# Mutating a minibinder against a Hypocreales NAD(P)-binding domain-containing protein

The target is an NAD(P)-binding domain-containing protein from Hypocreales.

Target sequence: MATSHRRIALFGATGGTGSATVRSFIKRQGFRDSVELRLMVRSTAKLSRMIPELTTYKNIHVFQGQITDKATVGECLRDADTIVCALGENSNIAGVKVLQDLSKTITEVLDDMKRSSTRE

Starting binder: MKKVVEFIMELVENPELIKNTEVSELKPEYVIFFVIVVKEGGKWYKYVFRVYEKDGKVYVLEVKQL

The two are predicted to dock like this:
């Protein structure tokens, strides 16, 4: 098979958009064999309540922590080819800043990982 | 919400679409934010999307590269 296995990291899986996105991945034909999905959440208990079937997917890995925990974020992002940060609805300025801070943290972690590994 | 998720999935599967995204000028009742981070040419690029879904259509209000 010429198709590559995708490794996708996702933040915000307990939010409305995030949980719907996780469910959309799960419904995709061949999901179990074509995608590794890595979810960073603040509460694994909340995630389990929202998506109880999640534990039946061996290709889904859950990481609990704050986005300020660079070690945990780094494990979540390891070898990912795409990162999705899903937030809820709102046009308020505080929501935009949180998204920007999260994106900055992700970039810092990816840059640190690239310096430690020069793999192509 | 359903169309926004389909849009996110499309961007994940086809990251080249990010640069061809049309931006709409309208005053939404709410905004949904998400970030897509993709690797191109050995570098990571971050794109913040501000979107609005109405009547089964997604309107992209802004795509900002961070």

All structures and outcomes here are computed predictions, not laboratory measurements.

## Step 1

How do M9D, V37Y and V48W affect the starting binder, the first parent?

Result: Predicted affinity falls, and the parent stays. Asp9 in the binder's helix trades some of methionine's packing for a hydrogen bond to target Ser24 and a salt bridge to Arg28. On the binder's strands, Tyr37 reaches target Cys85, Ser103 and Ile106, while Trp48 stays against target Leu99. Lost contacts, including binder Phe33's backbone hydrogen bond to target Leu87, may outweigh these additions.

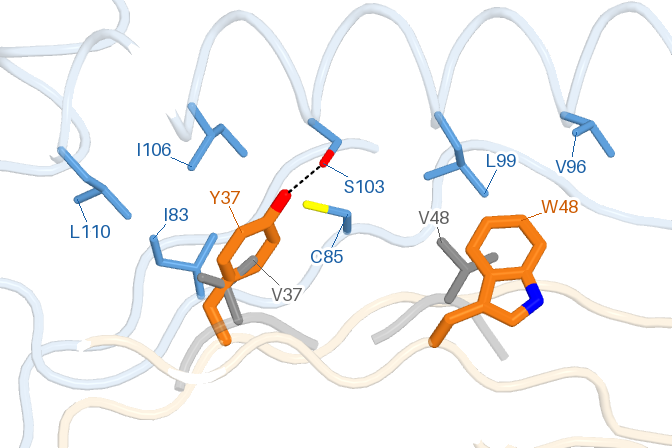
V37Y and V48W (old side chains gray, new ones orange) near target Ile83, Cys85, Leu99 and Ser103 (blue). Throughout, dashed lines are the polar contacts of just the one model drawn; the text counts only contacts that most of the models share.

## Step 2

What follows from V12D, V35K and L66T?

Result: The set is predicted to be strongly deleterious and is dropped. Binder Asp12 leaves target Ile8 and forms a salt bridge with Arg6. Binder Lys35 loses target Cys85 and Leu99, pairing its backbone with Ile83 instead, while binder Thr66 makes no lasting contact. The binder docks differently, plausibly because charges suit neither nonpolar site.

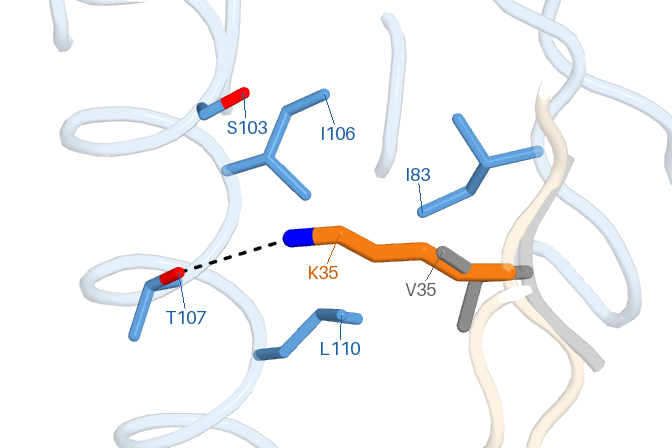
V35K near target Ile83, Ser103 and Ile106, with the old binder laid onto the new pose.

## Step 3

What do V31H and W44L do?

Result: They are expected to reduce affinity, so neither is kept. His31 in the binder's loop loses the backbone hydrogen bond to target Asn90. On the second strand, Leu44 touches target Thr107 and Leu110 but gives up tryptophan's contacts with Ala80 and Asp81. The binder shifts, suggesting that the broad ring helps seat it.

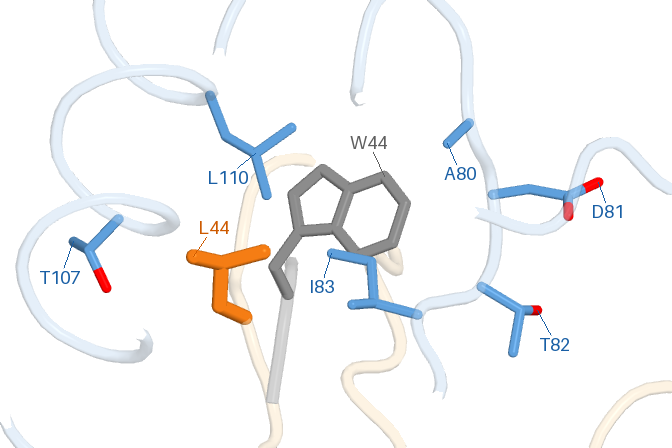
W44L near target Ala80, Asp81, Thr107 and Leu110.

## Step 4

How does V31H fare alongside V12W and V35L?

Result: The trio is predicted to impair binding and is discarded. Binder Trp12 spreads onto target Phe25, Arg28 and Val35, and binder Leu35 adds target Ser103. However, the binder's His31 and Phe33 lose their backbone hydrogen bonds to the target, which the extra packing may not repay.

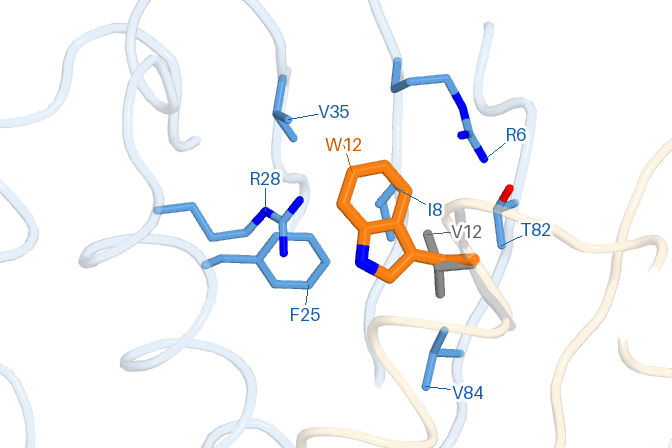
V12W among target Arg6, Ile8, Phe25, Arg28 and Thr82.

## Step 5

What is the effect of W44R with V48F?

Result: Predicted affinity falls, leaving the parent in place. Neither new side chain holds a steady contact, so their packing against target Ala80, Asp81, Leu110 and Leu99 disappears and the binder shifts. As in step 3, losing the ring at binder position 44 is a plausible cause.

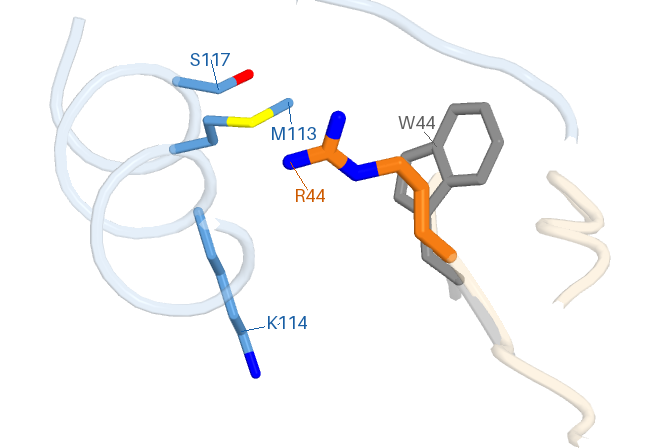
W44R with target Met113, Lys114 and Ser117, the old binder overlaid on the new pose.

## Step 6

What happens with V5G and V35I?

Result: Predicted affinity rises sharply, and this variant becomes the parent. Binder Gly5 only grazes target Ala20 and Thr21, where valine packed. Removing the side chain may let the helix settle, since binder Ile8 now meets target Thr21 and Val84, and binder Glu6 hydrogen-bonds to target Arg28. Binder Ile35 retains target Cys85 and Leu99. Neither mutation can be credited alone.

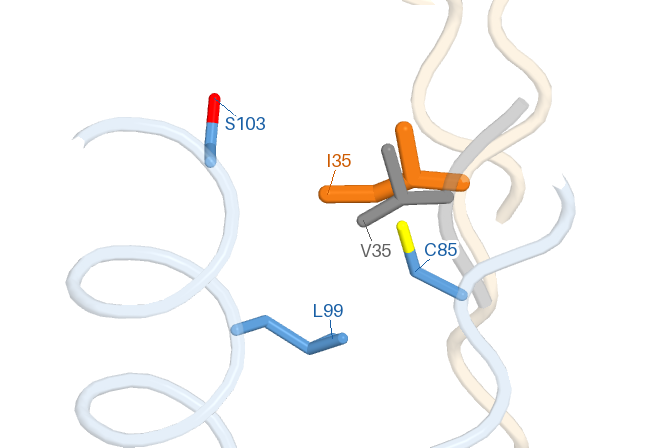
V35I beside target Cys85, Leu99 and Ser103.

## Step 7

How does this parent respond to G5Y and F34L?

Result: The pair is expected to reduce affinity greatly and is rejected. Binder Tyr5 lies against target Ala20, Thr21 and Ser24, and binder Leu34 against target Ala86. Yet binder Met1 leaves target Gly16 and Thr17, and binder Glu6 loses its bond to target Arg28. Bulk at position 5 may wedge the helix out of place.

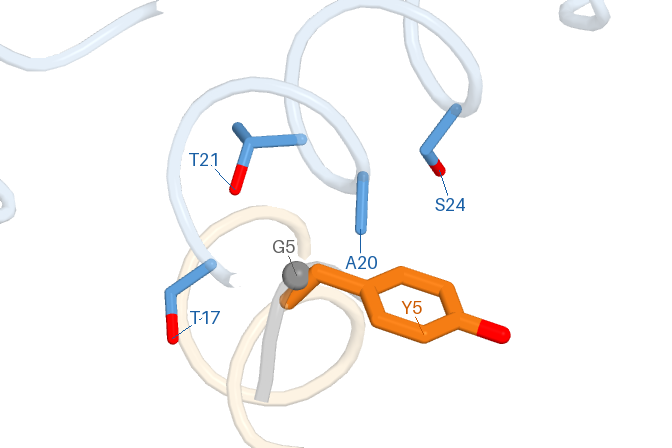
G5Y facing target Thr17, Ala20, Thr21 and Ser24.

## Step 8

What comes of E10K, V37I and V38K?

Result: They are predicted to be neutral, and the parent stays. Reversing the charge at binder position 10 removes a salt bridge to target Arg28. The binder's Ile37 and Lys38 add packing against target Ile106 and Thr82, respectively, perhaps offsetting that loss.

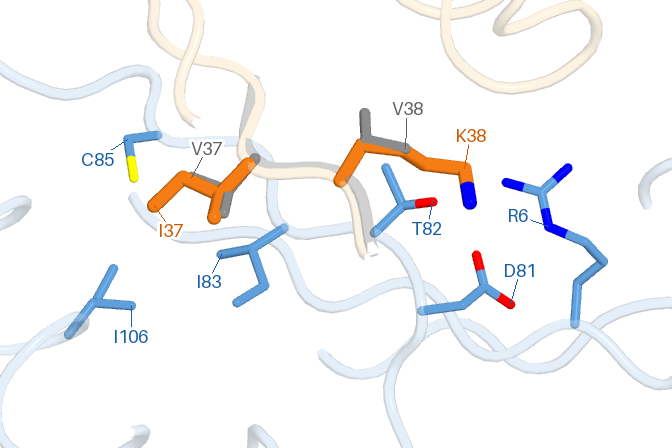
V37I and V38K near target Thr82, Ile83 and Ile106.

## Step 9

Where do M9E and V31S lead?

Result: Predicted affinity is about the same, so neither is adopted. Binder Glu9 still lies against target Ser24, Phe25 and Arg28, and a salt bridge to that arginine may compensate for its narrower packing. Binder Ser31 loses a backbone hydrogen bond to target Ser91.

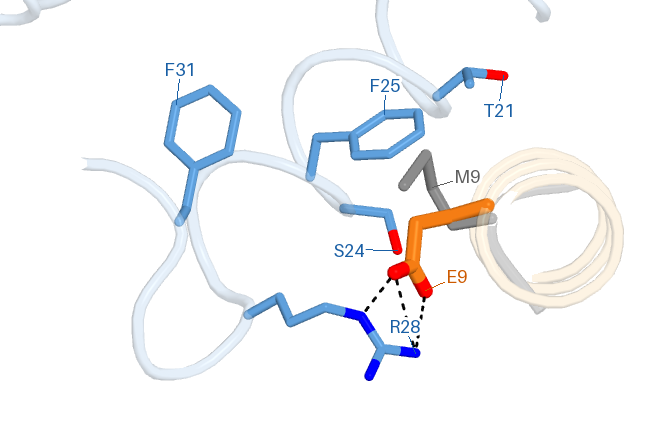
M9E among target Ser24, Phe25, Arg28 and Phe31.

## Step 10

What do two tyrosines, E13Y and F33Y, do?

Result: The pair is predicted to be neutral and is not kept. Binder Tyr13 exchanges a salt bridge with target Arg28 for packing against target Phe25, Arg28 and Val35 and a hydrogen bond to Ser34. Binder Tyr33 keeps target Val96 but loses Leu99. The trades appear to balance.

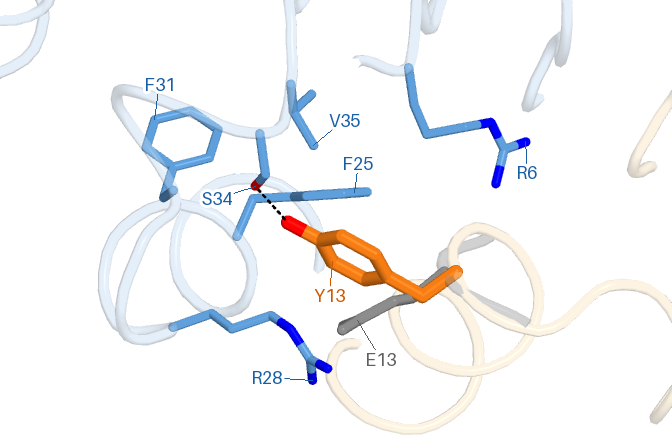
E13Y near target Phe25, Arg28, Ser34 and Val35.

## Step 11

How do V31F, F33P and V48E compare with the parent?

Result: They are predicted to improve binding, and all three enter the new parent. Binder Phe31 swaps a backbone hydrogen bond for packing against target Ser91, Asn92 and Val96. The compact ring of binder Pro33 preserves nonpolar contact with target Val96 and Leu99. Binder Glu48 hydrogen-bonds to target Gln100, whereas valine had no steady partner. Any of these could contribute.

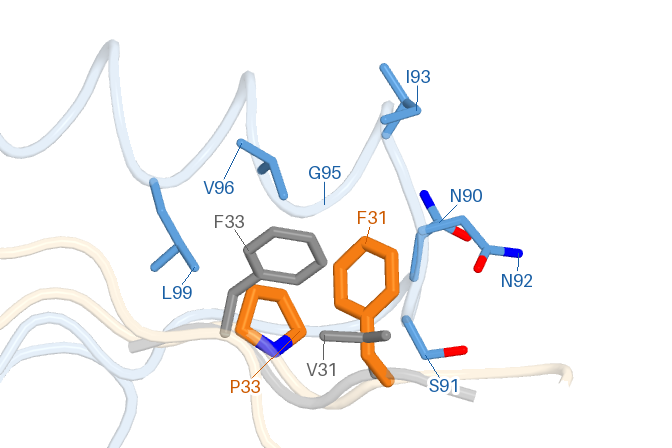
F33P and V31F beside target Ser91, Asn92, Val96 and Leu99.

## Step 12

What is expected of W44Y, K46Q and L66S?

Result: Predicted affinity holds level, and the parent remains. Binder Tyr44 retains target Ile83 and Leu110 and hydrogen-bonds to the Ala80 backbone, suggesting that another aromatic ring can serve here. Binder Gln46 replaces packing with a hydrogen bond to target Ser103, and binder Ser66 gives up only glancing contacts.

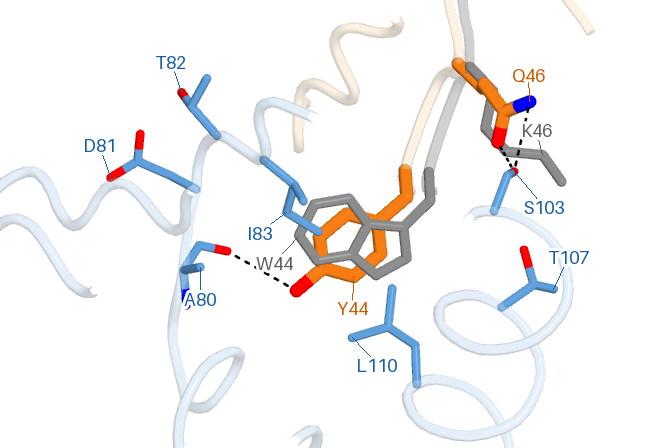
W44Y and K46Q near target Ala80, Ile83, Ser103 and Leu110.

## Step 13

How does M9D fare with V12M?

Result: The pair is predicted to be deleterious and is set aside. Binder Asp9 bonds to target Ser24 and Arg28 but loses target Thr21 and Phe31. Binder Met12 gains target Phe25, Thr82 and Val84 while also leaving target Phe31. Since glutamate is tolerated in step 9, aspartate may simply be too short, though it is never tested alone.

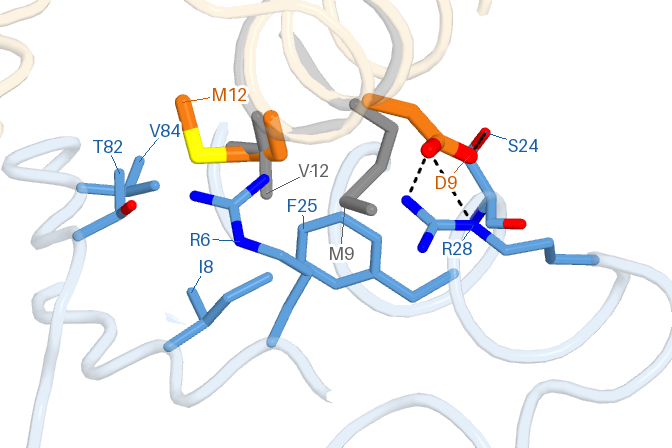
V12M and M9D among target Ile8, Ser24, Phe25, Arg28 and Val84.

## Step 14

What do G5M, F31H and P33I do together?

Result: Predicted affinity falls steeply, so the parent stands. Binder Met5 presses against target Thr21, Ser24 and Leu87, and the binder's Met1 and Glu6 lose the same contacts as in step 7, again suggesting crowding. The binder's His31 and Ile33 gain backbone hydrogen bonds to target Asn90 and Gly88 but abandon the nonpolar patch at Val96 and Leu99.

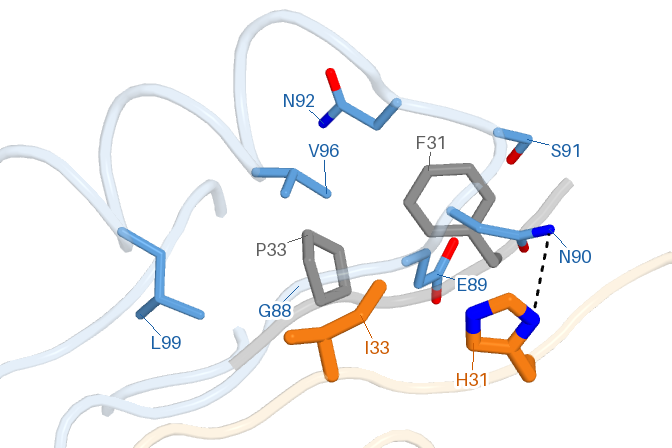
P33I and F31H with target Gly88, Asn90, Val96 and Leu99.

## Step 15

What follows from M1N, K2E and V4I at the binder's N-terminus?

Result: They are predicted to be neutral and are not carried forward. Binder Glu2 turns a like-charge encounter with target Lys27 into a salt bridge. Binder Asn1 keeps target Gly16 but loses Thr17, which binder Ile4, like valine, only brushes. The contacts do not settle why the better charge match brings no net gain.

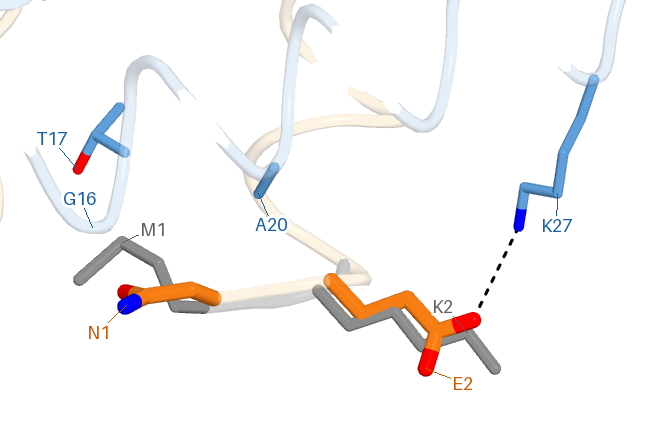
M1N and K2E near target Gly16, Thr17 and Lys27.

## Step 16

What is the effect of V37I with V38F?

Result: Predicted affinity is essentially unchanged, and the parent is retained. Binder Ile37 keeps valine's backbone hydrogen bond and packing with target Ile83, as suits a similar branched side chain. Binder Phe38 rests against target Thr82, with no evident net benefit.

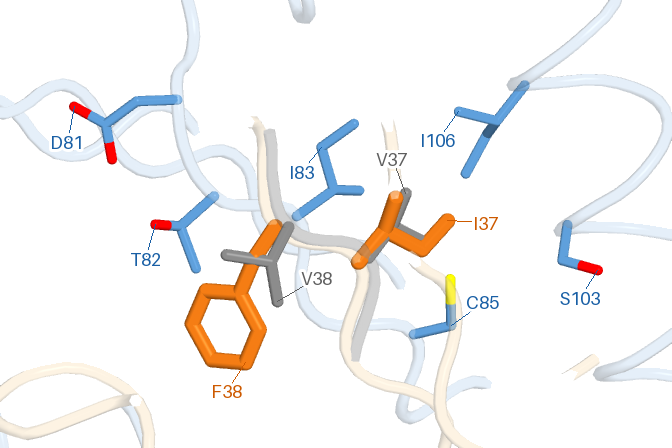
V37I and V38F beside target Asp81, Thr82 and Ile83.

## What this target wants from a binder

The best design comes from step 11. It carries V5G, V31F, F33P, V35I and V48E and is predicted to bind far better than the start.

Final binder: MKKVGEFIMELVENPELIKNTEVSELKPEYFIPFIIVVKEGGKWYKYEFRVYEKDGKVYVLEVKQL

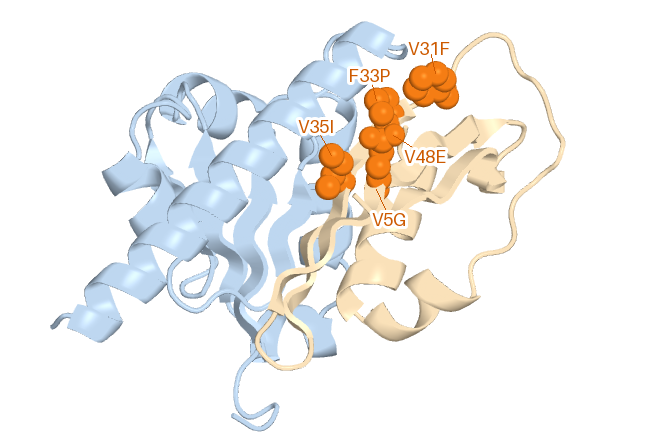
The final complex, with the target pale blue, the binder pale orange and side chains that differ from the start as orange spheres.

Because the mutations come in groups, preferences at single positions are inferences. In the binder's helix, the predictions favor glycine at 5, facing target Ala20 and Thr21. They also favor a long side chain at 9, across target Ser24, Phe25 and Arg28, and a compact nonpolar one at 12, against target Ile8.

On the first strand, they favor branched nonpolar residues at 35 and 37, whose backbones pair with target Cys85 and Ile83. Binder Phe31, Pro33 and Glu48 together suit the target surface around Val96, Leu99 and Gln100, and an aromatic ring at 44 covers target Ile83 and Leu110.

The predictions argue against bulk at binder position 5, aspartate at 9, charge at 12 or 35, and losing the ring at 44. Larger residues at 12 and histidine at 31 also appear only in variants with lower predicted affinity. Added contacts offer no assured gain when existing ones are displaced.